User: The target is an ester cyclase from Actinomycetes: MTGVHDDLQVFGATDDERRIVETLYRAIGGELDLLDEVLAPDWEDIPSVPGQPSGPEGLKPHIEDFHACFADARVVLHDVVAASGRVAVRGELTGTHRGEFLGVSPTGRPSSIRIHEFHQIENGRIVRSWHLEDLHGWVRLMRA
The starting binder is a nanobody: EVQLVESGGGLVQAGGSLRLSCVASGIDLLRFLLAWYRQPPGNERDWVATITPSSAYYADSVKGRFTVSRDNAKNTLYLQMNSLEPEDTATYYCWDWKRLIWGQGTLVTVSS

Predicted complex (target, then binder):
Amino acid sequence: MTGVHDDLQVFGATDDERRIVETLYRAIGGELDLLDEVLAPDWEDIPSVPGQPSGPEGLKPHIEDFHACFADARVVLHDVVAASGRVAVRGELTGTHRGEFLGVSPTGRPSSIRIHEFHQIENGRIVRSWHLEDLHGWVRLMRA
Amino acid sequence: EVQLVESGGGLVQAGGSLRLSCVASGIDLLRFLLAWYRQPPGNERDWVATITPSSAYYADSVKGRFTVSRDNAKNTLYLQMNSLEPEDTATYYCWDWKRLIWGQGTLVTVSS
Repeated sequence: MTGVHDDLQVFGATDDERRIVETLYRAIGGELDLLDEVLAPDWEDIPSVPGQPSGPEGLKPHIEDFHACFADARVVLHDVVAASGRVAVRGELTGTHRGEFLGVSPTGRPSSIRIHEFHQIENGRIVRSWHLEDLHGWVRLMRA
Repeated sequence: EVQLVESGGGLVQAGGSLRLSCVASGIDLLRFLLAWYRQPPGNERDWVATITPSSAYYADSVKGRFTVSRDNAKNTLYLQMNSLEPEDTATYYCWDWKRLIWGQGTLVTVSS
């Protein structure tokens, strides 16, 4: 029973800012071509893997790697808060754990990874993102 | 405790090849988020190569000559170094991007 308490909360975001951010998370959920619509060509991923190219092309393989480990992976947003071209989100990466991830062999269990992310939007595109994932919490949950 | 142990360094002539290994000791590993760095004598550490599950990235100075790979069954990261040049002389370190752990390094000396 989840429908009553799952509503997304939105504060201060314009319709365009909301659409851009929601489109980003649809792309992370598997519609990779959408990254080209919402990320700047020189988009910065902060932090990034050493040597990761800027822009959508740097992120696409990481999304593919994630989906190889998690069936039906998607992002569920809980908060979108915006001011002056900065958009913050609180959400979760959800999916079924089917591949080795962070040293944990596939469990077949549903899981989620909590995320907190900030995006800078300029000229209708995200130019940089700061991301934090509760990976330690995920490892602890999946080993319990 | 988790440790990264590099091996395979040594003295080699220019044009030669070496394969470096990085073995993690411990249960949690290293299978997805590993990189090689090198520190030339008297200089700072420079990034060399990164491996992810689907991708490998290389510094411009080593593209086409170096190949990073891994064997997940052995918890081992490899760096194949071909066409070595004296400028490749350095201590080579493996690095775990997620845990921020360095190995102790292995020295590679390339003689002319």
How does it sit?

Expert: Mainly against a target loop running from Pro47 to Pro53. The binder's Trp97 and Trp95 in CDR3, Thr50 and Tyr57 in CDR2, and framework Trp47 all meet this loop. The binder's Pro53 and Ser54 contact the target's helical Asp65, while its Arg31 forms a salt bridge with Glu100 in another target loop and its Lys98 rests on the target's Leu135. Numbering is sequential along each chain. All structures and outcomes here are computed, and none has experimental confirmation.

User: The first trial is Tyr57Arg in the binder. Is predicted binding stronger or weaker?

Expert: Much weaker. Tyr57 lies against the target's Gly51, Gln52 and Pro53, whereas the arginine variant has no reliable pose. A flat ring probably suits this stretch better than a flexible, charged chain. The starting design remains the parent sequence, the best so far, on which each trial builds.

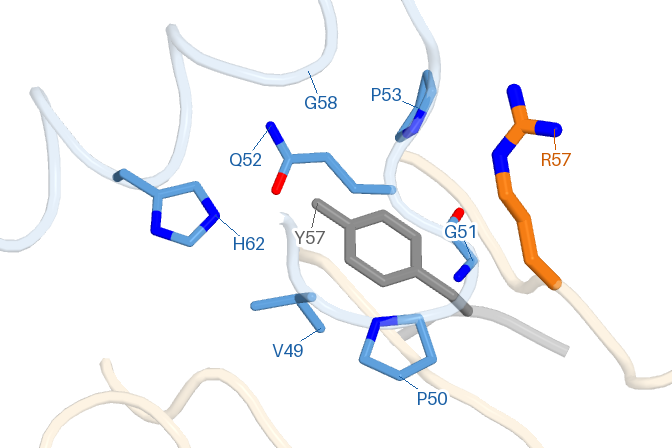
Tyr57Arg near the target's Gly51, Gln52 and Pro53, with the old side chain gray, the new one orange and target residues blue. Here and below, any dashes link polar atoms that lie close in one sampled model; the description keeps to bonds found in a majority of the models.

User: Are Pro53Asn, Ser54Asp and Trp97Ser together expected to increase affinity?

Expert: No, a large decrease is expected, and the variant cannot be placed with confidence. The binder's Pro53 and Ser54 normally meet the target's Asp65, which might repel a new aspartate. Trp97 covers the target's Pro47 through Pro50, far more than serine could. The blame cannot be divided, and none is kept.

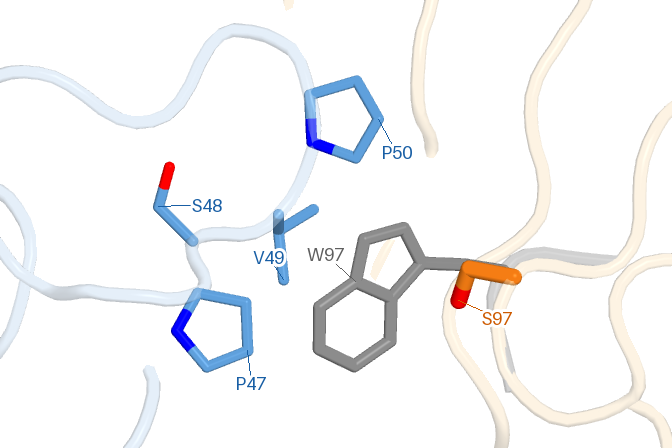
Trp97Ser, laid onto the earlier design's pose, beside the target's Pro47 through Pro50.

User: Does Arg31Gly, in CDR1, make it bind better?

Expert: Yes, predicted binding goes up, and Gly31 enters the parent sequence. The salt bridge with the target's Glu100 disappears and glycine makes no lasting contact, so the contacts do not explain the gain. Perhaps the loop settles more easily without a bulky side chain.

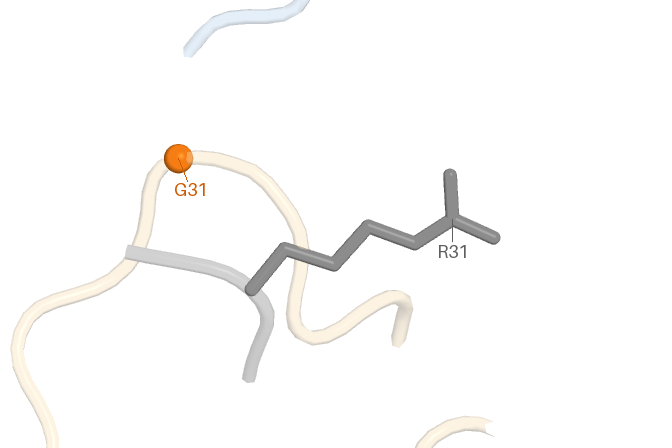
Arg31Gly, with the old binder laid onto the new pose and no target residue close enough to draw.

User: What would you anticipate from Phe32Leu, Ser55Leu and Tyr57Trp?

Expert: A steep predicted decline, so all are dropped. Leu55 and Trp57 both settle against the target's Pro61, but Leu32 loses phenylalanine's contact with the target's Leu102, and the binder's Trp97 stops packing on the target's Ser48. The added hydrophobic contact evidently does not rescue this combination.

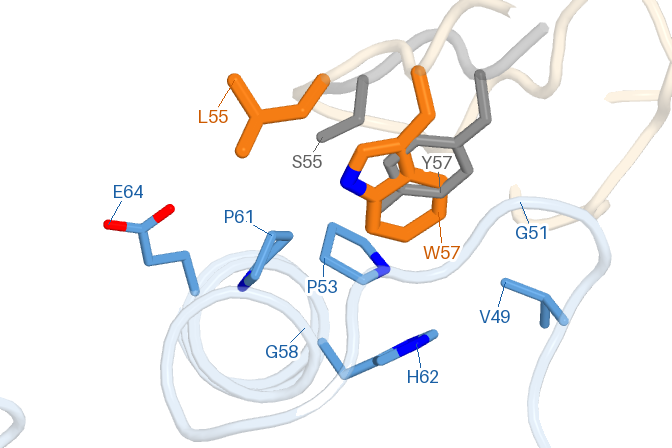
Tyr57Trp and Ser55Leu near the target's Val49, Gly51, Pro53 and Pro61.

User: Should I worry about Phe32Ser with Pro53Leu?

Expert: Yes, binding is predicted to worsen, and the parent sequence stays. Leu53 rests on the target's Asp65 as proline does, but Ser32 gives up the target's Leu102, and the binder's Leu33 leaves the target's Val49. Lost hydrophobic packing may be the cost here.

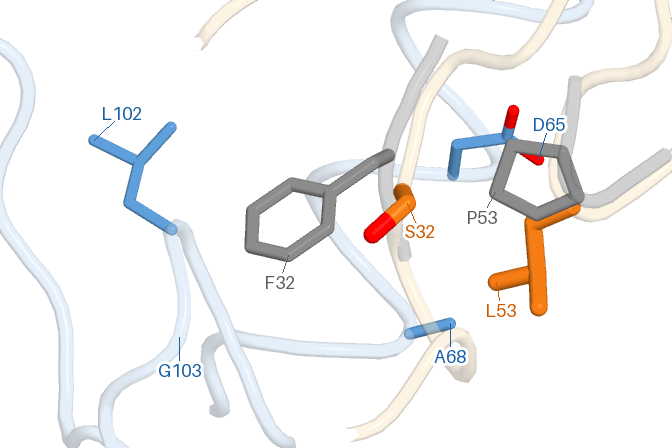
Pro53Leu and Phe32Ser near the target's Asp65 and Leu102.

User: Your verdict on Arg99Thr in CDR3: help, hindrance or neither?

Expert: A predicted hindrance, so Arg99 stays. Arginine only grazes the target's Leu102, and threonine holds no contact. The binder's Trp97 also loses packing on the target's Ser48 and Pro50, suggesting that Arg99 helps position CDR3.

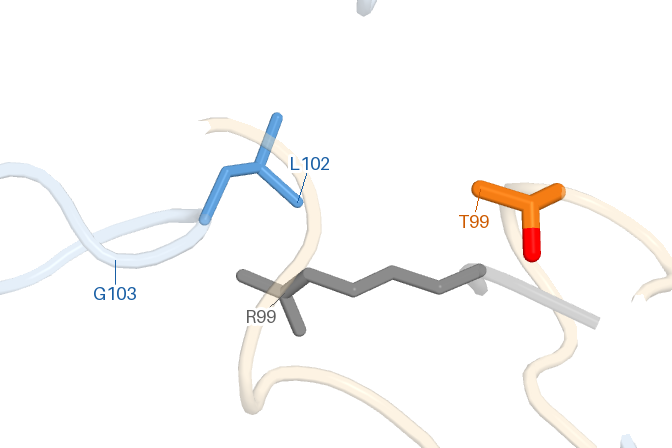
Arg99Thr beside the target's Leu102 and Gly103.

User: Stronger or weaker with Leu30Asp, Phe32Met and Tyr57Leu?

Expert: Far weaker in the prediction, and none is retained. The binder adopts a different pose, with Met32 moving from the target's Leu102 to its Pro61, Glu64 and Asp65. Leu57 keeps only the target's Pro53 from tyrosine's broad footprint. Asp30 loses a faint contact with the target's Glu100, possibly through charge repulsion. No single cause is isolated.

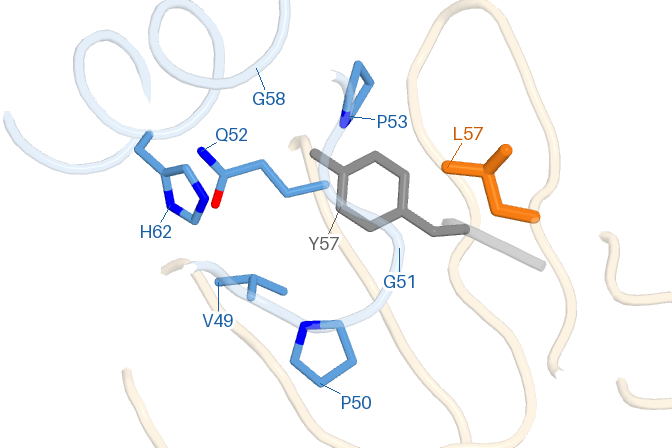
Tyr57Leu beside the target's Val49 through Pro53.

User: Is an affinity increase expected from Phe32Tyr, Thr52Leu and Lys98Gly?

Expert: No, a decrease is expected, so they are set aside. Leu52 goes from threonine's light touches to packing on the target's His62, but Tyr32 merely brushes the target's Leu102 and Gly98 abandons its Leu135. The pose shifts, and the binder's Trp97 loses packing on the target's Ser48. Any of the three could be responsible.

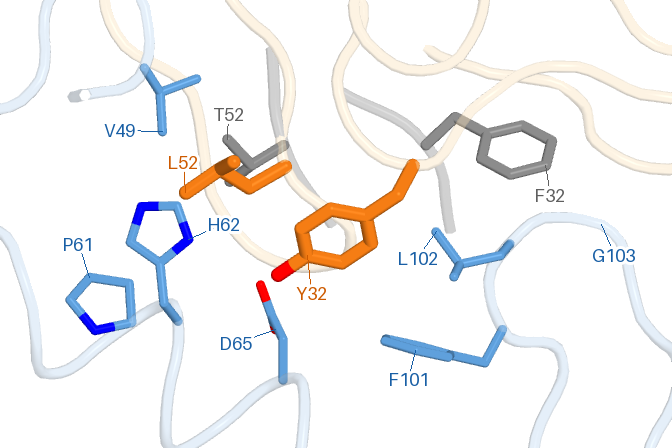
Phe32Tyr and Thr52Leu near the target's His62, Asp65 and Leu102.

User: Do Asp28Ser, Phe32Ser and Pro53Leu improve binding?

Expert: Yes, predicted binding rises, and all three join the parent sequence. Asp28 sits close to the target's like-charged Glu100, whereas Ser28 hydrogen bonds to it. Ser32 again loses the target's Leu102, Leu53 keeps its Asp65, and the binder's Thr52 gains a hydrogen bond to that aspartate. The last two replacements fare worse without Asp28Ser, so it makes the difference, probably by turning repulsion into attraction.

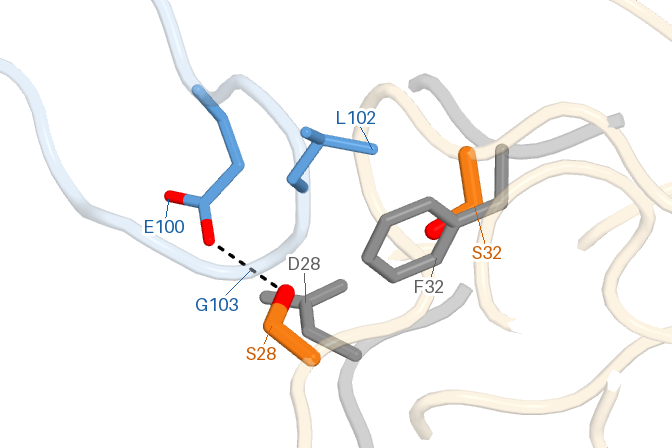
Asp28Ser and Phe32Ser near the target's Glu100, Leu102 and Gly103.

User: What outcome would you anticipate for Lys98Val?

Expert: A predicted improvement, and Val98 is carried forward. In this parent sequence lysine packs against the target's Leu102 and Leu135, and so does valine. The partners are unchanged, but two leucines plausibly prefer a compact hydrophobic neighbor to a charged one.

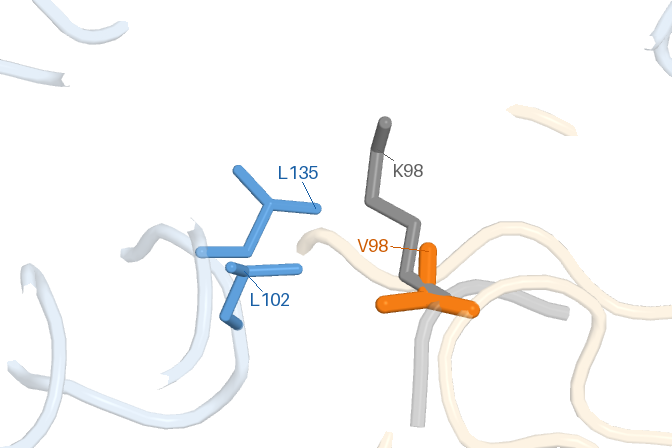
Lys98Val with the target's Leu102 and Leu135.

User: Is Thr50Asn cause for concern?

Expert: Yes, binding is predicted to worsen sharply, so Thr50 stays. Asparagine keeps the hydrogen bond to the backbone of the target's Pro50 and adds packing on that residue and Val49. However, the binder's Trp97 loses packing on the target's Pro47, Ser48 and Val49. The local gain seems to come at the tryptophan's expense.

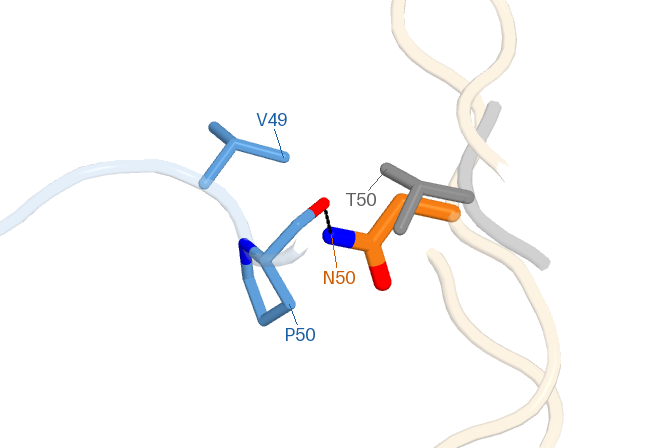
Thr50Asn beside the target's Val49 and Pro50.

User: Help, hindrance or neither for Ser28Tyr, Gly31Phe and Thr52Leu?

Expert: A major predicted hindrance, and none is kept. Phe31 gains packing on the target's Leu102, and Leu52 on its Pro61 and His62. But Tyr28 forfeits serine's hydrogen bond to the target's Glu100, while the binder's Val98 and Arg99 lose their packing and hydrogen bond, respectively, with Leu102. Together, the larger side chains may crowd this edge of the site.

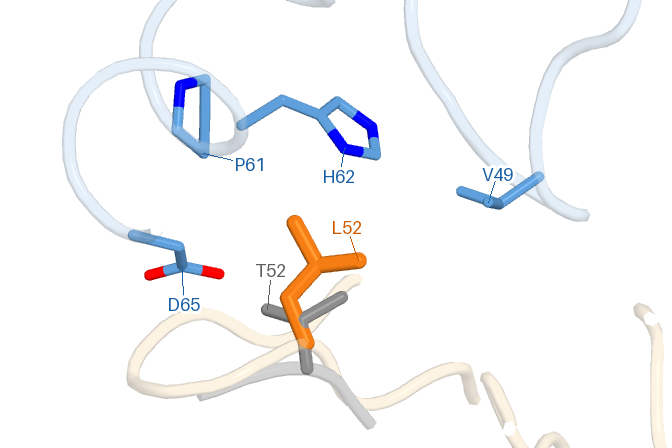
Thr52Leu near the target's Val49, Pro61, His62 and Asp65.

User: Which word fits Gly31Leu with Thr50Lys, stronger or weaker?

Expert: Weaker, by a wide predicted margin, and both are discarded. Gly31 normally skims the target's Glu100 and Leu102, and Thr50 bonds to its Pro50 backbone, but the variant has no dependable pose. Either longer side chain might be hard to accommodate.

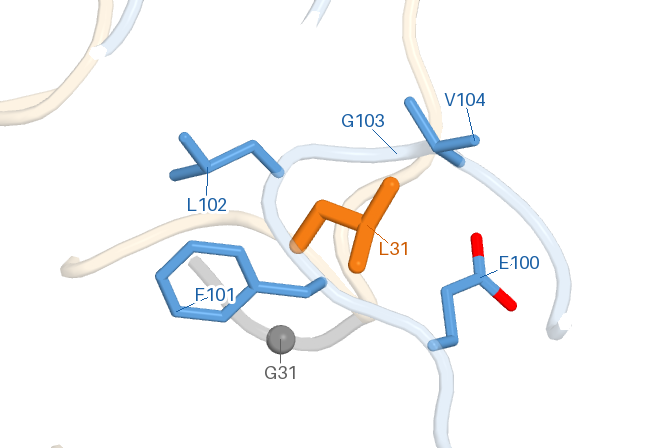
Gly31Leu, laid onto the earlier design's pose, beside the target's Glu100 through Val104.

User: Is Leu30Ser expected to raise affinity?

Expert: No, essentially no change is expected, and Leu30 stays. Serine keeps leucine's packing on the target's Glu100 and adds a hydrogen bond to it. That bond may do little more than replace one with water.

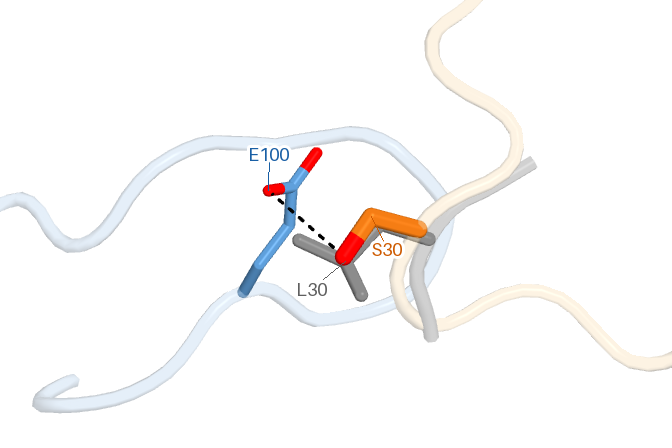
Leu30Ser beside the target's Glu100.

User: Does Leu30Tyr bind better?

Expert: No, predicted binding stays about the same, as does the parent sequence. The ring leans on the target's Glu100 just as leucine does, so the extra bulk apparently finds nothing more to grip.

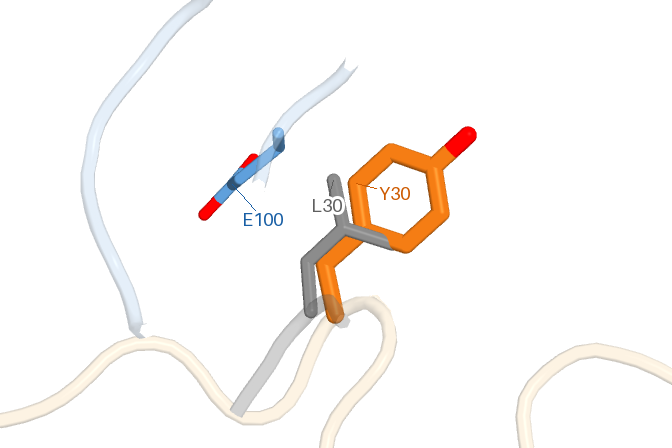
Leu30Tyr beside the target's Glu100.

User: And what would you anticipate with Leu30Ala?

Expert: Essentially no predicted change, so it is not adopted. Alanine still touches the target's Glu100, and its backbone hydrogen bonds to that of the target's Gly103. Side-chain size seems to matter little here.

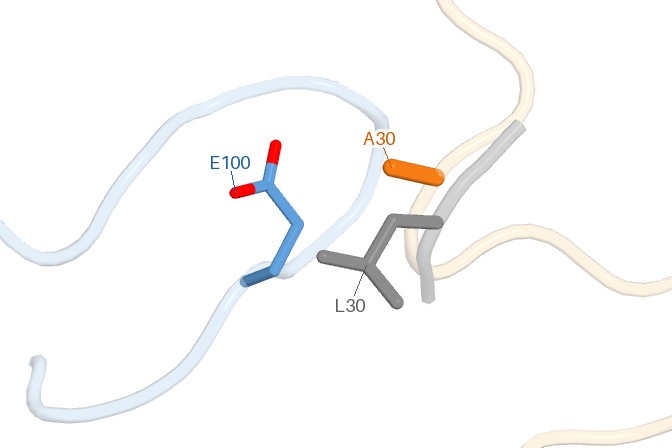
Leu30Ala beside the target's Glu100.

User: Should Leu30Ala combined with Leu33Tyr worry me?

Expert: No, the pair is predicted to enhance binding, and both enter the parent sequence. Ala30 makes the same contacts as it does alone, where it is neutral, which points to Leu33Tyr. Leucine hardly reaches the target's Val49, whereas tyrosine packs on its Val49, His62 and Asp65 and hydrogen bonds to Asp65. Linking the target's loop and helix apparently outweighs a lost contact between the binder's Tyr57 and the target's Gln52.

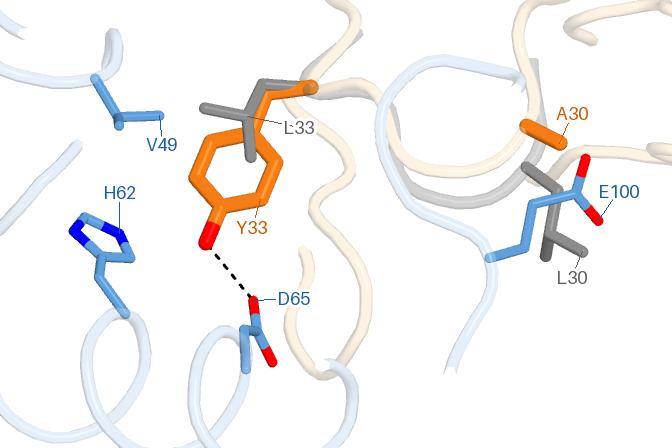
Leu30Ala and Leu33Tyr with the target's Val49, His62, Asp65 and Glu100.

User: What is your verdict on Thr50Asp?

Expert: A large predicted hindrance, so threonine remains. Aspartate touches the target's Pro50 but loses the hydrogen bond to its backbone. The binder's Tyr33 and Tyr57 gain contacts, yet its Trp97 loses packing on the target's Pro47 and Ser48, along with the hydrogen bond to Ser48. As with asparagine, replacing threonine appears to unseat the tryptophan.

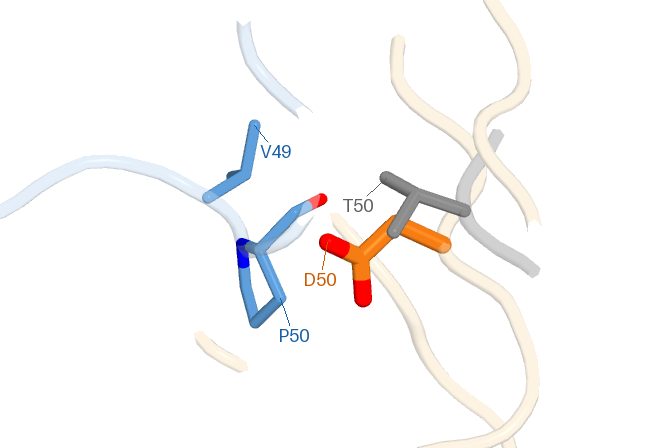
Thr50Asp beside the target's Val49 and Pro50.

User: Which design comes out best overall?

Expert: The one carrying Asp28Ser, Leu30Ala, Arg31Gly, Phe32Ser, Leu33Tyr, Pro53Leu and Lys98Val. It has a confidently modelled interface and is predicted to bind far better than the start.
Its sequence is: EVQLVESGGGLVQAGGSLRLSCVASGISLAGSYLAWYRQPPGNERDWVATITLSSAYYADSVKGRFTVSRDNAKNTLYLQMNSLEPEDTATYYCWDWVRLIWGQGTLVTVSS

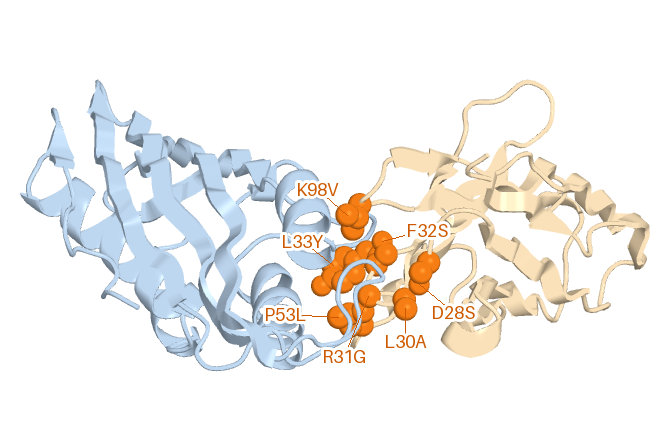
The whole final complex, with the target pale blue, the binder pale orange and side chains that differ from the start as orange spheres.

User: So what does this target want from a binder?

Expert: The predictions favor aromatic side chains around the target's Pro47 to Pro53 loop: the binder's Trp97 and Tyr57, supported by framework Tyr37 and Trp47. Small, neutral Thr50 bonds to that loop's backbone and appears to leave Trp97 well seated.

At the target's helical Asp65, they favor hydrogen bond donors, supplied by the binder's Tyr33 and Ser54 and the backbone of its Leu53. Tyr33 also bridges to the target's Val49.

Along the target's Glu100 to Gly103 loop, they favor a small, uncharged residue at binder position 28, glycine at 31, hydrophobic valine at 98 and arginine at 99. The binder's Gly31 and Arg99 both hydrogen bond to the backbone of the target's Leu102. Binder position 30 tolerates leucine, serine, tyrosine or alanine.

They argue against an acidic side chain near the target's Glu100, against replacing the binder's Thr50 or Tyr57, and, less certainly, against bulk at its positions 31 and 52, a warning that rests largely on combined replacements. Above all, they disfavor new contacts that come with a loosening of Trp97's hold on the target loop.